The target is a bacterial PadR family transcriptional regulator.

Target sequence: MPDVSPPDVPLELLPGTVDLLVLRALVWGPLHGFAVACWVRRRTDGVLALEDAPLYKALHRLERRGDVVAEWGLSEHKRRARYYQLTPAGRARLGAEASAWRRYAAAVSRVLDPALDAALDPAPGV

Starting minibinder sequence: MSFEESEEIFDSMSPEEKEEFLEEYREYYRRHGKETPSDEEKEELLEAFQSNSFSELSDEDKGYVLEAMYIVLENA

Backbone model:
């Protein structure tokens, strides 16, 4: 049963996952911050939502780390917003962070899986 | 801060506050040695900001406003 919460309320984002979501959104090319938020909301069918403060805090952190670069606009004549783009280091970080997340999520799922209780943990003593 | 809260703040600004807001954001990037929009691009943005509510802005201009609010209003 994947990842369904009540339909009208996004899940609270887990600490440390915002950077991963932002990096993943930028795989498709340069985006401004609002477009990143829209992409995450659409990709997760509304289950996850980035709000503006955590989003821009993450974008600025990633820029300071060298994982993204920012430029004004997409062309010399359209400098209306800052657009963020993955660097080679950012792509490498995305790969590493996605891999680590998959391992972490699988481990948590094993802890929560009641079907494993009889196989892995003996029944409580009497 | 939520996007809804950012919209409310933007829509409550006077024309003079919007001009000051845009200039503080541009000054932040100048102080950090970063490229900023040209004076012509700034004037176009200011006209859009003073003539429109947040919901009427293009997605690109919404992106500008939201990042600027983060920088100027101390969520930076």
């Amino acid at each position: 049963m994947p990842d369904v919460s009540p339909p009208d309320v996004p899940l609270e984002l887990l600490p440390g996952t915002v950077d991963l979501l932002v990096l993943r959104a930028l795989v498709w090319g340069p985006l401004h911050g609002f477009a990143v938020a829209c992409w995450v909301r659409r990709r997760t069918d509304g289950v996850l939502a980035l709000e503006d403060a955590p989003l821009y805090k993450a974008l600025h952190r990633l820029e300071r780390r060298g994982d993204v670069v920012a430029e004004w606009g997409l062309s010399e004549h359209k400098r209306r917003a800052r657009y963020y783009q993955l660097t080679p280091a950012g792509r490498a970080r995305l790969g590493a962070e996605a891999s680590a997340w998959r391992r972490y999520a699988a481990a948590v799922s094993r802890v929560l899986d009641p079907a494993l209780d009889a196989a892995l943990d003996p029944a409580p003593g009497v | 801060m939520s996007f809804e809260e950012s919209e409310e703040i933007f829509d409550s600004m006077s024309p003079e506050e919007k001009e000051e807001f845009l200039e503080e954001y541009r000054e932040y990037y100048r102080r950090h040695g970063k490229e900023t929009p040209s004076d012509e691009e700034k004037e176009e943005l200011l006209e859009a900001f003073q003539s429109n509510s947040f919901s009427e802005l293009s997605d690109e201009d919404k992106g500008y406003v939201l990042e600027a609010m983060y920088i100027v209003l101390e969520n930076a």

All structures and outcomes described here are computational predictions, and none has been tested experimentally.

## Candidate 1

Predicted affinity for the target after the binder mutations Phe3Asp/Lys34Arg/Asn75Tyr is greatly reduced. In the starting design, which serves as the template until a candidate improves on it, Phe3 of helix 1 lies against target Phe34, Ala37, Glu51 and Asp52. Binder Lys34 forms a salt bridge with target Glu63, while Asn75 has no stable contact. The mutant cannot be placed reliably on the target. Repulsion between Asp3 and the target's nearby acidic residues is one plausible cause.

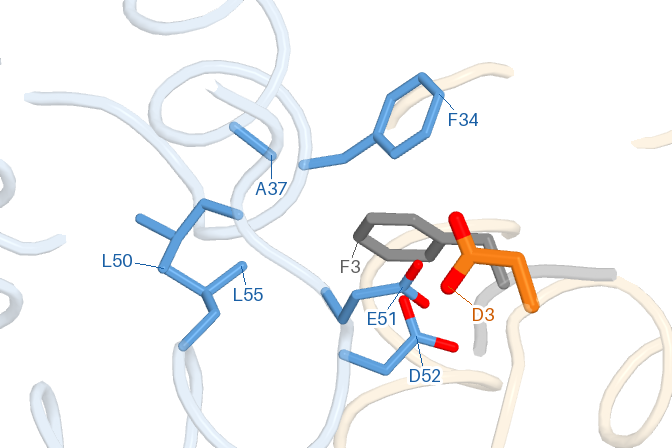
Phe3Asp near target Phe34, Glu51 and Asp52, with the old side chain in gray, the new one in orange and target residues in blue. In every panel, a dashed line is a polar contact in that particular model; the text counts only contacts that most of the models share.

## Candidate 2

The predicted effect of Phe3Asn/Glu41Gln on binding, judged against the template, is about neutral. Asn3 gives up the packing against target Phe34 and Ala37 but hydrogen-bonds to the backbone of target Asp52. In helix 3, Gln41 trades target Arg79 for a hydrogen bond to target Trp72. The new contacts may offset the lost ones, and the template is retained.

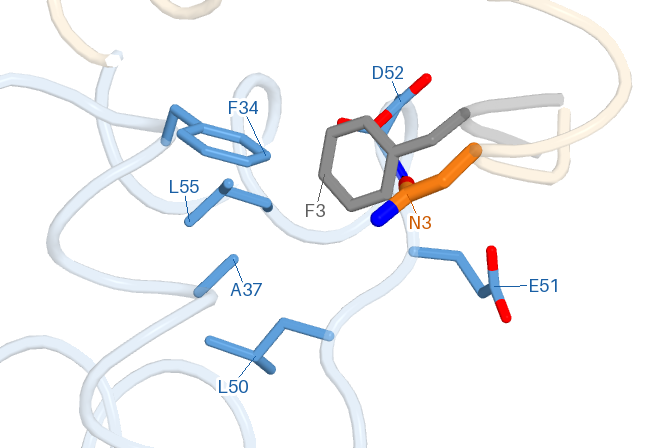
Phe3Asn beside target Phe34, Ala37, Glu51 and Asp52.

## Candidate 3

Here Pro37Lys/Asp59Tyr lowers predicted binding. In the template, the loop residue Pro37 rests on target Trp72, and Asp59 of helix 4 on target Phe34. Replacing proline could loosen the loop, but the modelled complex is too uncertain to show which mutation is responsible.

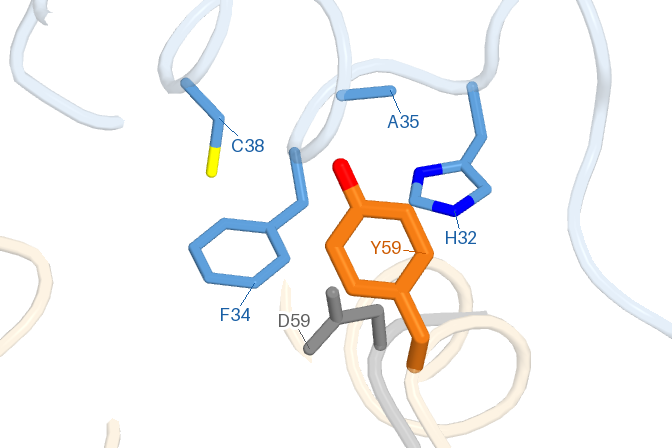
Asp59Tyr with target His32, Phe34 and Cys38.

## Candidate 4

Computed affinity after Tyr25Pro/Glu35His/Glu60Lys is sharply reduced. The template's Tyr25 and Glu35 both touch target Trp72, Glu35 also pairs with target Arg79, and Glu60 hydrogen-bonds to target Tyr83. No dependable binding mode emerges for the mutant. Proline may disrupt helix 2, and lysine would bring a positive charge toward target Arg80.

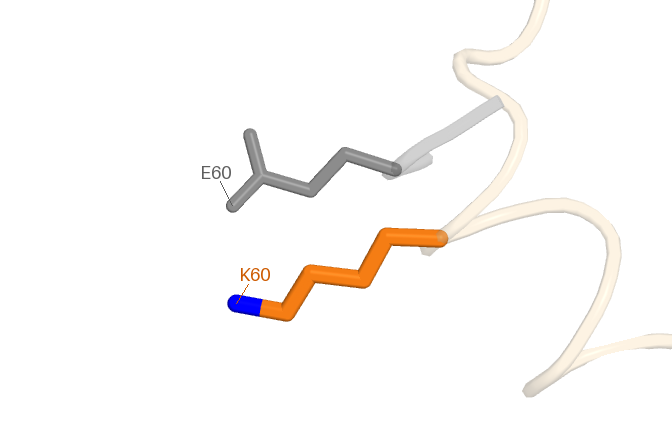
Glu60Lys, with the old binder laid onto the new pose and no target residue close enough to be drawn.

## Candidate 5

The modelled effect of Thr36Ile/Glu60Asp/Glu67Asn on binding is a large reduction. Binder Thr36 only grazes target Trp72, whereas Glu60 bonds to target Tyr83 and Glu67 engages target His60, Arg82 and Tyr84. Shortening both glutamates and removing one charge may weaken this polar network, although the new contacts cannot be assigned.

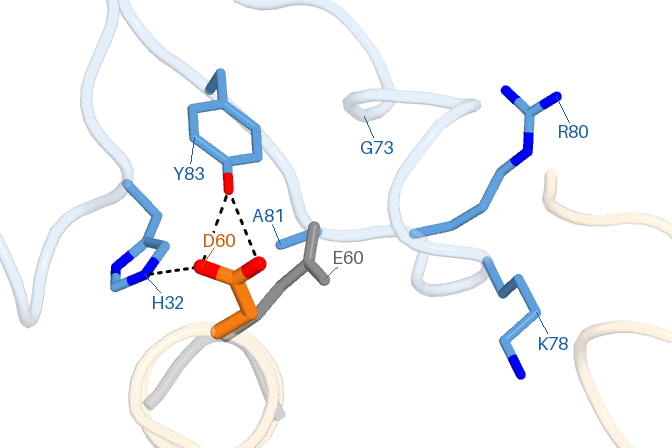
Glu60Asp among target His32, Lys78, Arg80 and Tyr83.

## Candidate 6

Here Ser2Thr/Tyr29Met/Phe54Tyr/Asp61Gln strongly lowers expected binding. Binder Ser2 and Phe54 have little or no contact in the template. Tyr29, however, lies against target Trp72 and hydrogen-bonds to target Arg82, and Asp61 pairs with target Arg80. The mutant's placement is unresolved, so the loss of a hydroxyl-bearing ring and a negative charge is only a possible explanation.

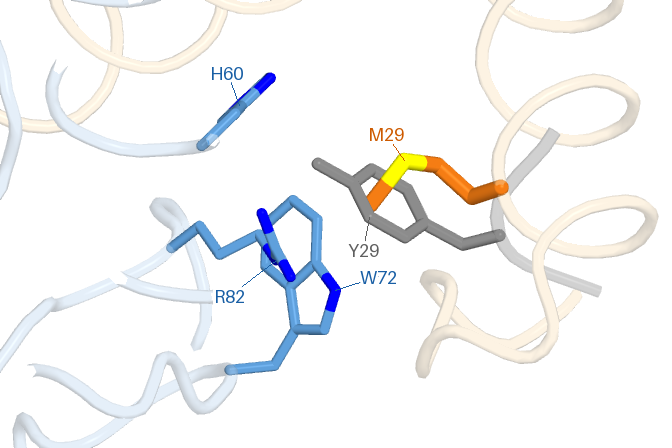
Tyr29Met near target His60, Trp72 and Arg82.

## Candidate 7

Predicted affinity after Phe3Leu/Tyr29Gln is reduced. The binder loses two aromatic rings, one from beside target Phe34 and one from beside target Trp72 and Arg82. Smaller side chains may cover these surfaces less well, but no trustworthy pose confirms this. Since Candidate 2 tolerates losing Phe3, suspicion falls somewhat more on position 29.

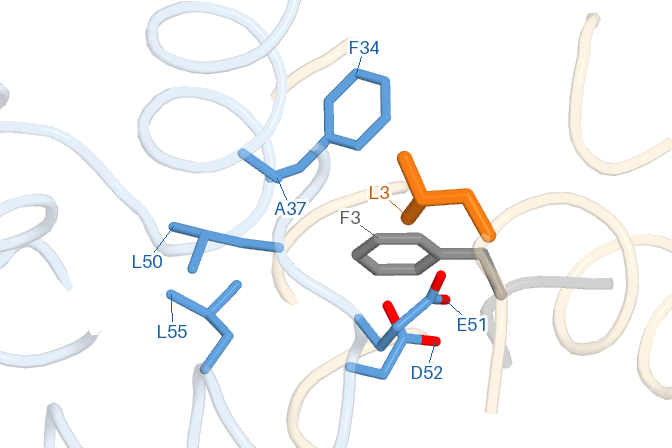
Phe3Leu beside target Phe34, Ala37 and Asp52.

## Candidate 8

The computed effect of Ser2Thr/Phe21Leu/Gly63Asp on binding, judged against the template, is a large improvement. Gly63 of helix 4 scarcely reaches the target. Asp63 fits against target His32, Phe34 and Tyr56, and forms hydrogen bonds with Tyr56 and the backbone of target Gly33 and Phe34. The latter two residues begin a helix, where exposed amide groups and the helix dipole typically favor a carboxylate.

Thr2 also settles against target Glu51, and binder Tyr28 and Tyr29 gain hydrogen bonds to target His60, while Leu21 has no stable target contact. Asp63 is the likeliest source of the gain, though it is not tested alone. This candidate becomes the template.

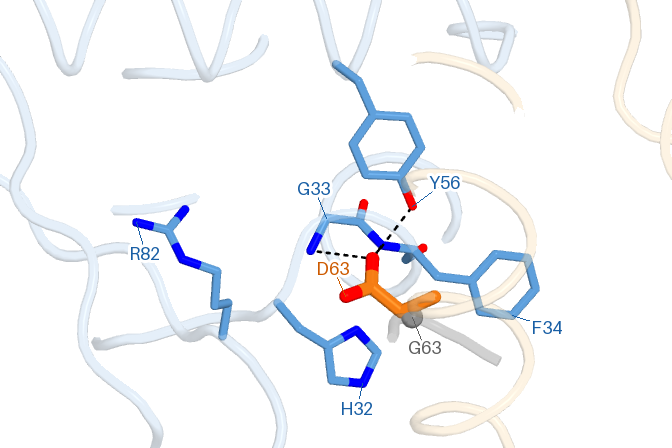
Gly63Asp with target His32, Gly33, Phe34 and Tyr56.

## Candidate 9

Here Glu23Arg/Glu35Asp/Thr36Ala/Ser38Asp keeps predicted binding roughly steady. Binder positions 23, 36 and 38 make little or no contact before or after. Asp35 preserves the backbone hydrogen bond to target Trp72 but loses the glutamate's packing there and its salt bridge with target Arg80, suggesting that those contacts are dispensable or compensated. The mutations are not carried forward.

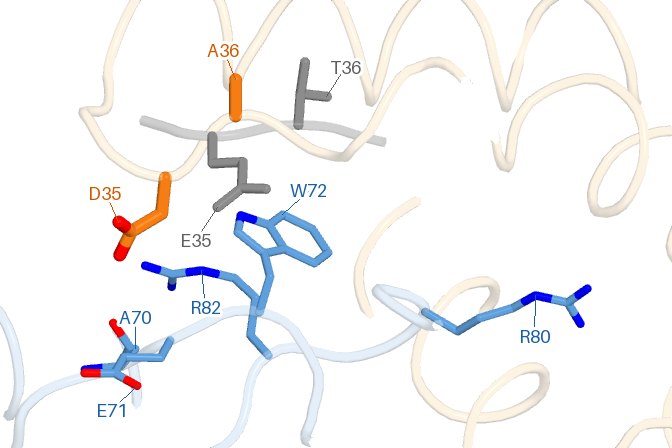
Glu35Asp/Thr36Ala near target Trp72, Arg80 and Arg82.

## Candidate 10

Modelled affinity after Glu67Asn/Ile71Gln is reduced. Asn67 keeps the glutamate's contacts with target Tyr56 and His60, and Gln71 replaces nonpolar contact with that histidine by a hydrogen bond. These local changes do not explain the decline. Binder Tyr28 and Tyr29 both lose their hydrogen bonds to target His60, however, so the new amides may displace better partners.

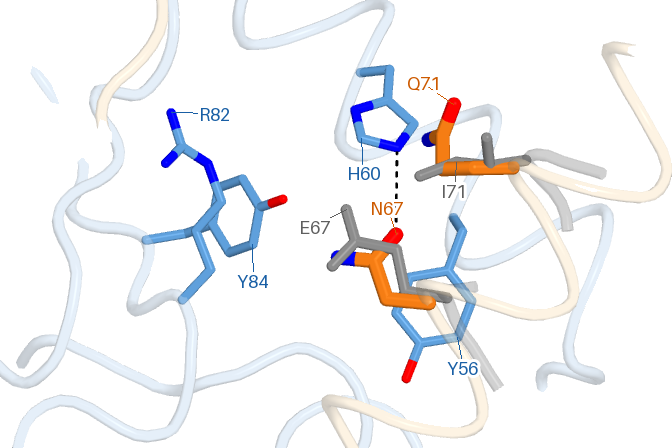
Glu67Asn/Ile71Gln with target Tyr56, His60 and Tyr84.

## Candidate 11

The predicted effect of Asp61Asn/Asp63Ile on binding is a large reduction. Asparagine cannot maintain the salt bridge that Asp61 now makes with target Arg79, and an isoleucine side chain cannot accept hydrogen bonds from target Gly33, Phe34 or Tyr56. The binder no longer adopts a well-defined position, consistent with an anchoring role for Asp63, although both mutations may contribute.

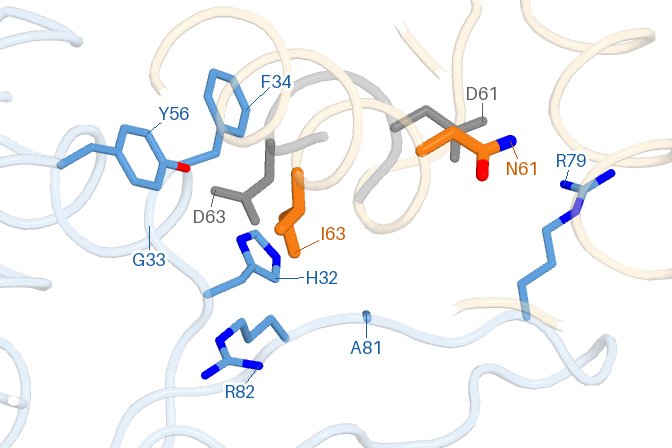
Asp61Asn/Asp63Ile with target Gly33, Phe34, Tyr56 and Arg79.

## Candidate 12

Here Leu66Arg/Glu67Arg greatly lowers computed binding. In the template, Leu66 sits against the rings of target Phe34 and Tyr56, and Glu67 bonds to target His60. The mutant complex is poorly determined, but two long, positive side chains probably suit neither this aromatic patch nor the nearby target Arg82.

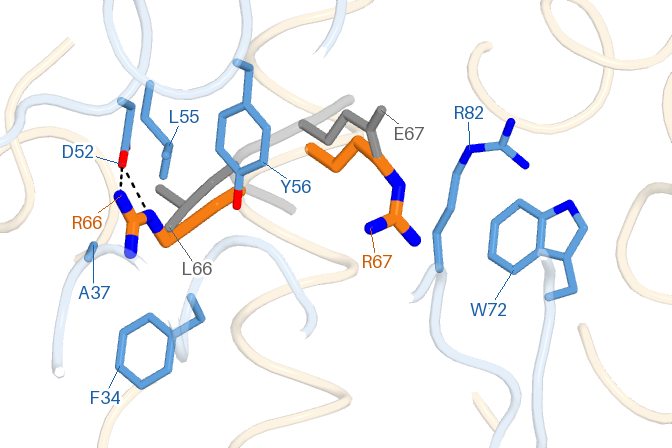
Leu66Arg/Glu67Arg among target Phe34, Tyr56 and Arg82.

## Candidate 13

Expected affinity after Glu43Asp/Asp61Tyr is improved. Tyr61 exchanges the salt bridge with target Arg79 for packing against target Arg80, plausibly because aromatic rings associate well with arginine. Position 43 has no stable target contact in either form. Elsewhere, binder Tyr25 gains a hydrogen bond to target Arg82, and Glu41 one to target Trp72, while other bonds are lost, so the benefit is hard to localize. Both mutations enter the template.

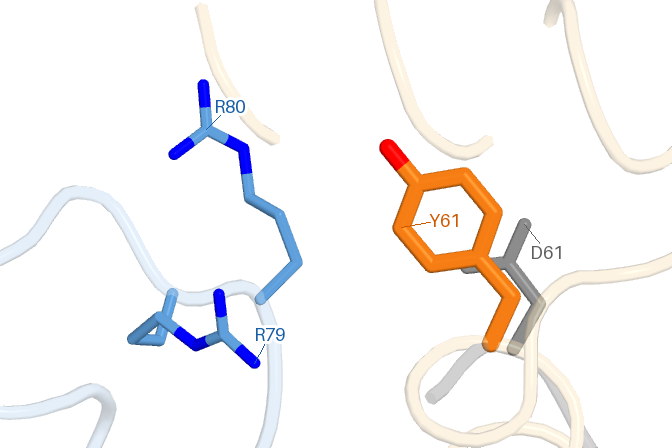
Asp61Tyr beside target Arg79 and Arg80.

## Candidate 14

The modelled effect of Thr2Ser/Ser6Tyr/Lys42Leu/Tyr61Asp on binding, judged against the template, is an improvement. Two mutations restore starting residues: Ser2 only brushes target Glu51, and Asp61 again forms a salt bridge with target Arg80. Tyr6 lies against target Asp52 in place of the serine's hydrogen bond, and position 42 remains without stable contact. The gain may reflect broader packing by Tyr6 or an effect of Leu42 on helix 3, and Tyr61 is evidently not required. This candidate becomes the template.

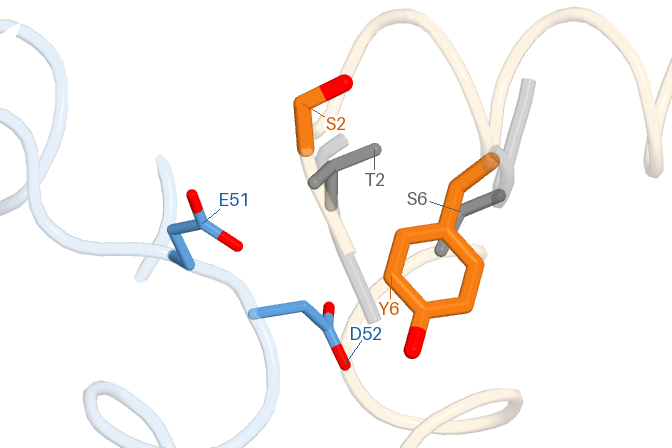
Thr2Ser/Ser6Tyr beside target Glu51 and Asp52.

## Candidate 15

Here Glu41Asp/Glu44Ser/Glu60Met sharply lowers predicted binding. Asp41 loses the hydrogen bond to target Trp72 and shifts its salt bridge from target Arg79 to Arg80. Ser44 replaces a salt bridge to target Arg80 with hydrogen bonding to target Arg79. Met60 touches target His77, Arg79 and Ala81 but no longer bonds to target Tyr83. Removing two negative charges beside this basic loop probably costs more than the rearranged contacts return.

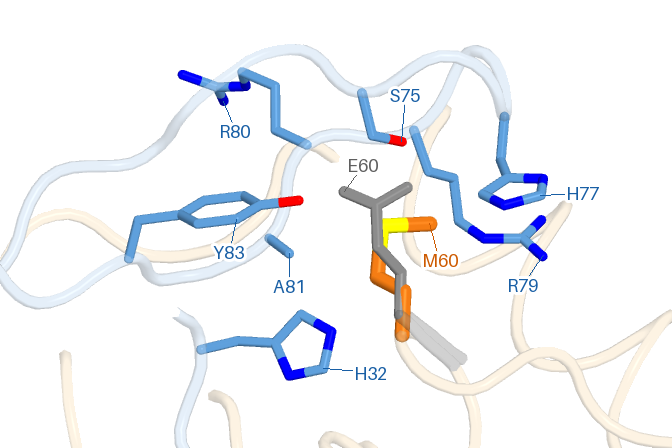
Glu60Met among target His77, Arg79, Ala81 and Tyr83.

## Candidate 16

Computed affinity after Thr36Val/Pro37Glu is greatly reduced. Val36 loses an already marginal contact with target Trp72, and Glu37 hardly reaches the ring on which proline rests. The hydrogen bond from binder Glu41 to that tryptophan also disappears, as does the salt bridge from Glu35 to target Arg79. Proline may therefore help to shape the loop and position its neighbors, a reading compatible with Candidate 3.

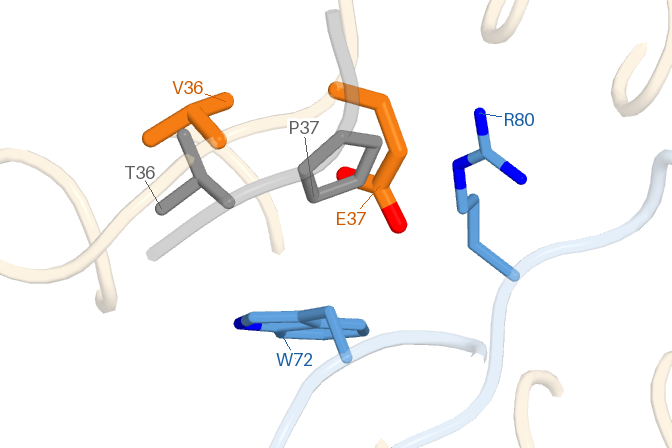
Thr36Val/Pro37Glu near target Trp72 and Arg80.

## Candidate 17

The predicted effect of Phe3Tyr/Leu66Val on binding is a large reduction. Binder Phe3 and Leu66 both press against target Phe34 and Asp52 in the template. Valine is shorter than leucine and less favorable in a helix, and the added hydroxyl at position 3 may be hard to accommodate. Neither idea can be checked, because the mutant has no reliable placement.

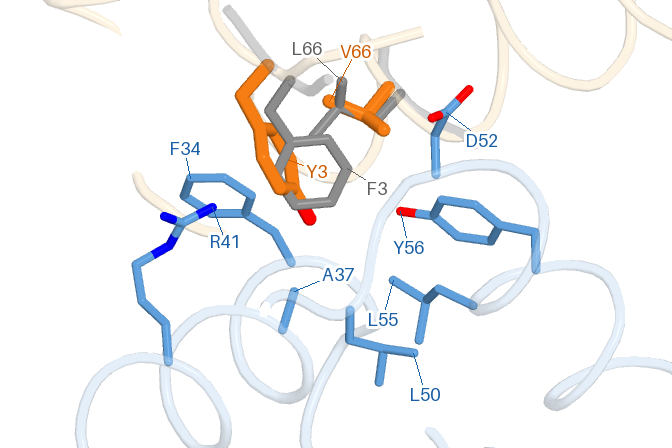
Phe3Tyr/Leu66Val with target Phe34, Ala37, Asp52 and Tyr56.

## The resulting design

Candidate 14 is the best design overall, with predicted binding far better than that of the starting sequence. Its net mutations are Ser6Tyr/Phe21Leu/Lys42Leu/Glu43Asp/Gly63Asp, and its interface is modelled with confidence.

Final sequence: MSFEEYEEIFDSMSPEEKEELLEEYREYYRRHGKETPSDEELDELLEAFQSNSFSELSDEDKDYVLEAMYIVLENA

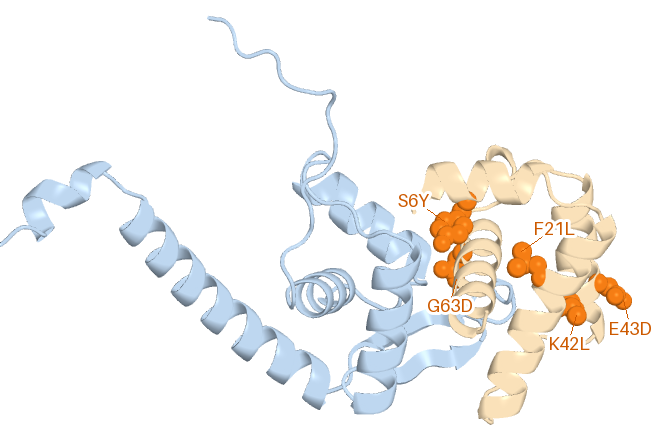
The final complex, with the target in pale blue, the binder in pale orange and side chains that differ from the start as orange spheres.

The predictions favor an interface centered on binder helix 4, although every candidate combines mutations and individual roles remain inferences. The clearest preference is for aspartate at position 63, accepting hydrogen bonds from target Tyr56 and the backbone of target Gly33 and Phe34. Around it, binder Leu66, Phe3 and Tyr70 supply large side chains that cover the patch formed by target Phe34 and Tyr56. Binder Glu67 and Tyr29 provide hydrogen bonds to target His60, and Tyr25, Pro37, Leu45 and Tyr64 gather around target Trp72.

Opposite the target's basic loop, Lys78 to Arg80, the predictions favor an acidic surface built from binder Glu41, Glu44, Glu60 and Asp61. There is some latitude, since tyrosine at 61, aspartate at 35, and asparagine at 3 together with glutamine at 41 all appear without a predicted penalty. The combinations to avoid are those that put a nonpolar side chain at 63, place positive charge at 60, 66 or 67, shorten Leu66 or Glu67, replace Tyr29 or Pro37, introduce proline into helix 2, or strip several acidic groups from the surface facing the basic loop.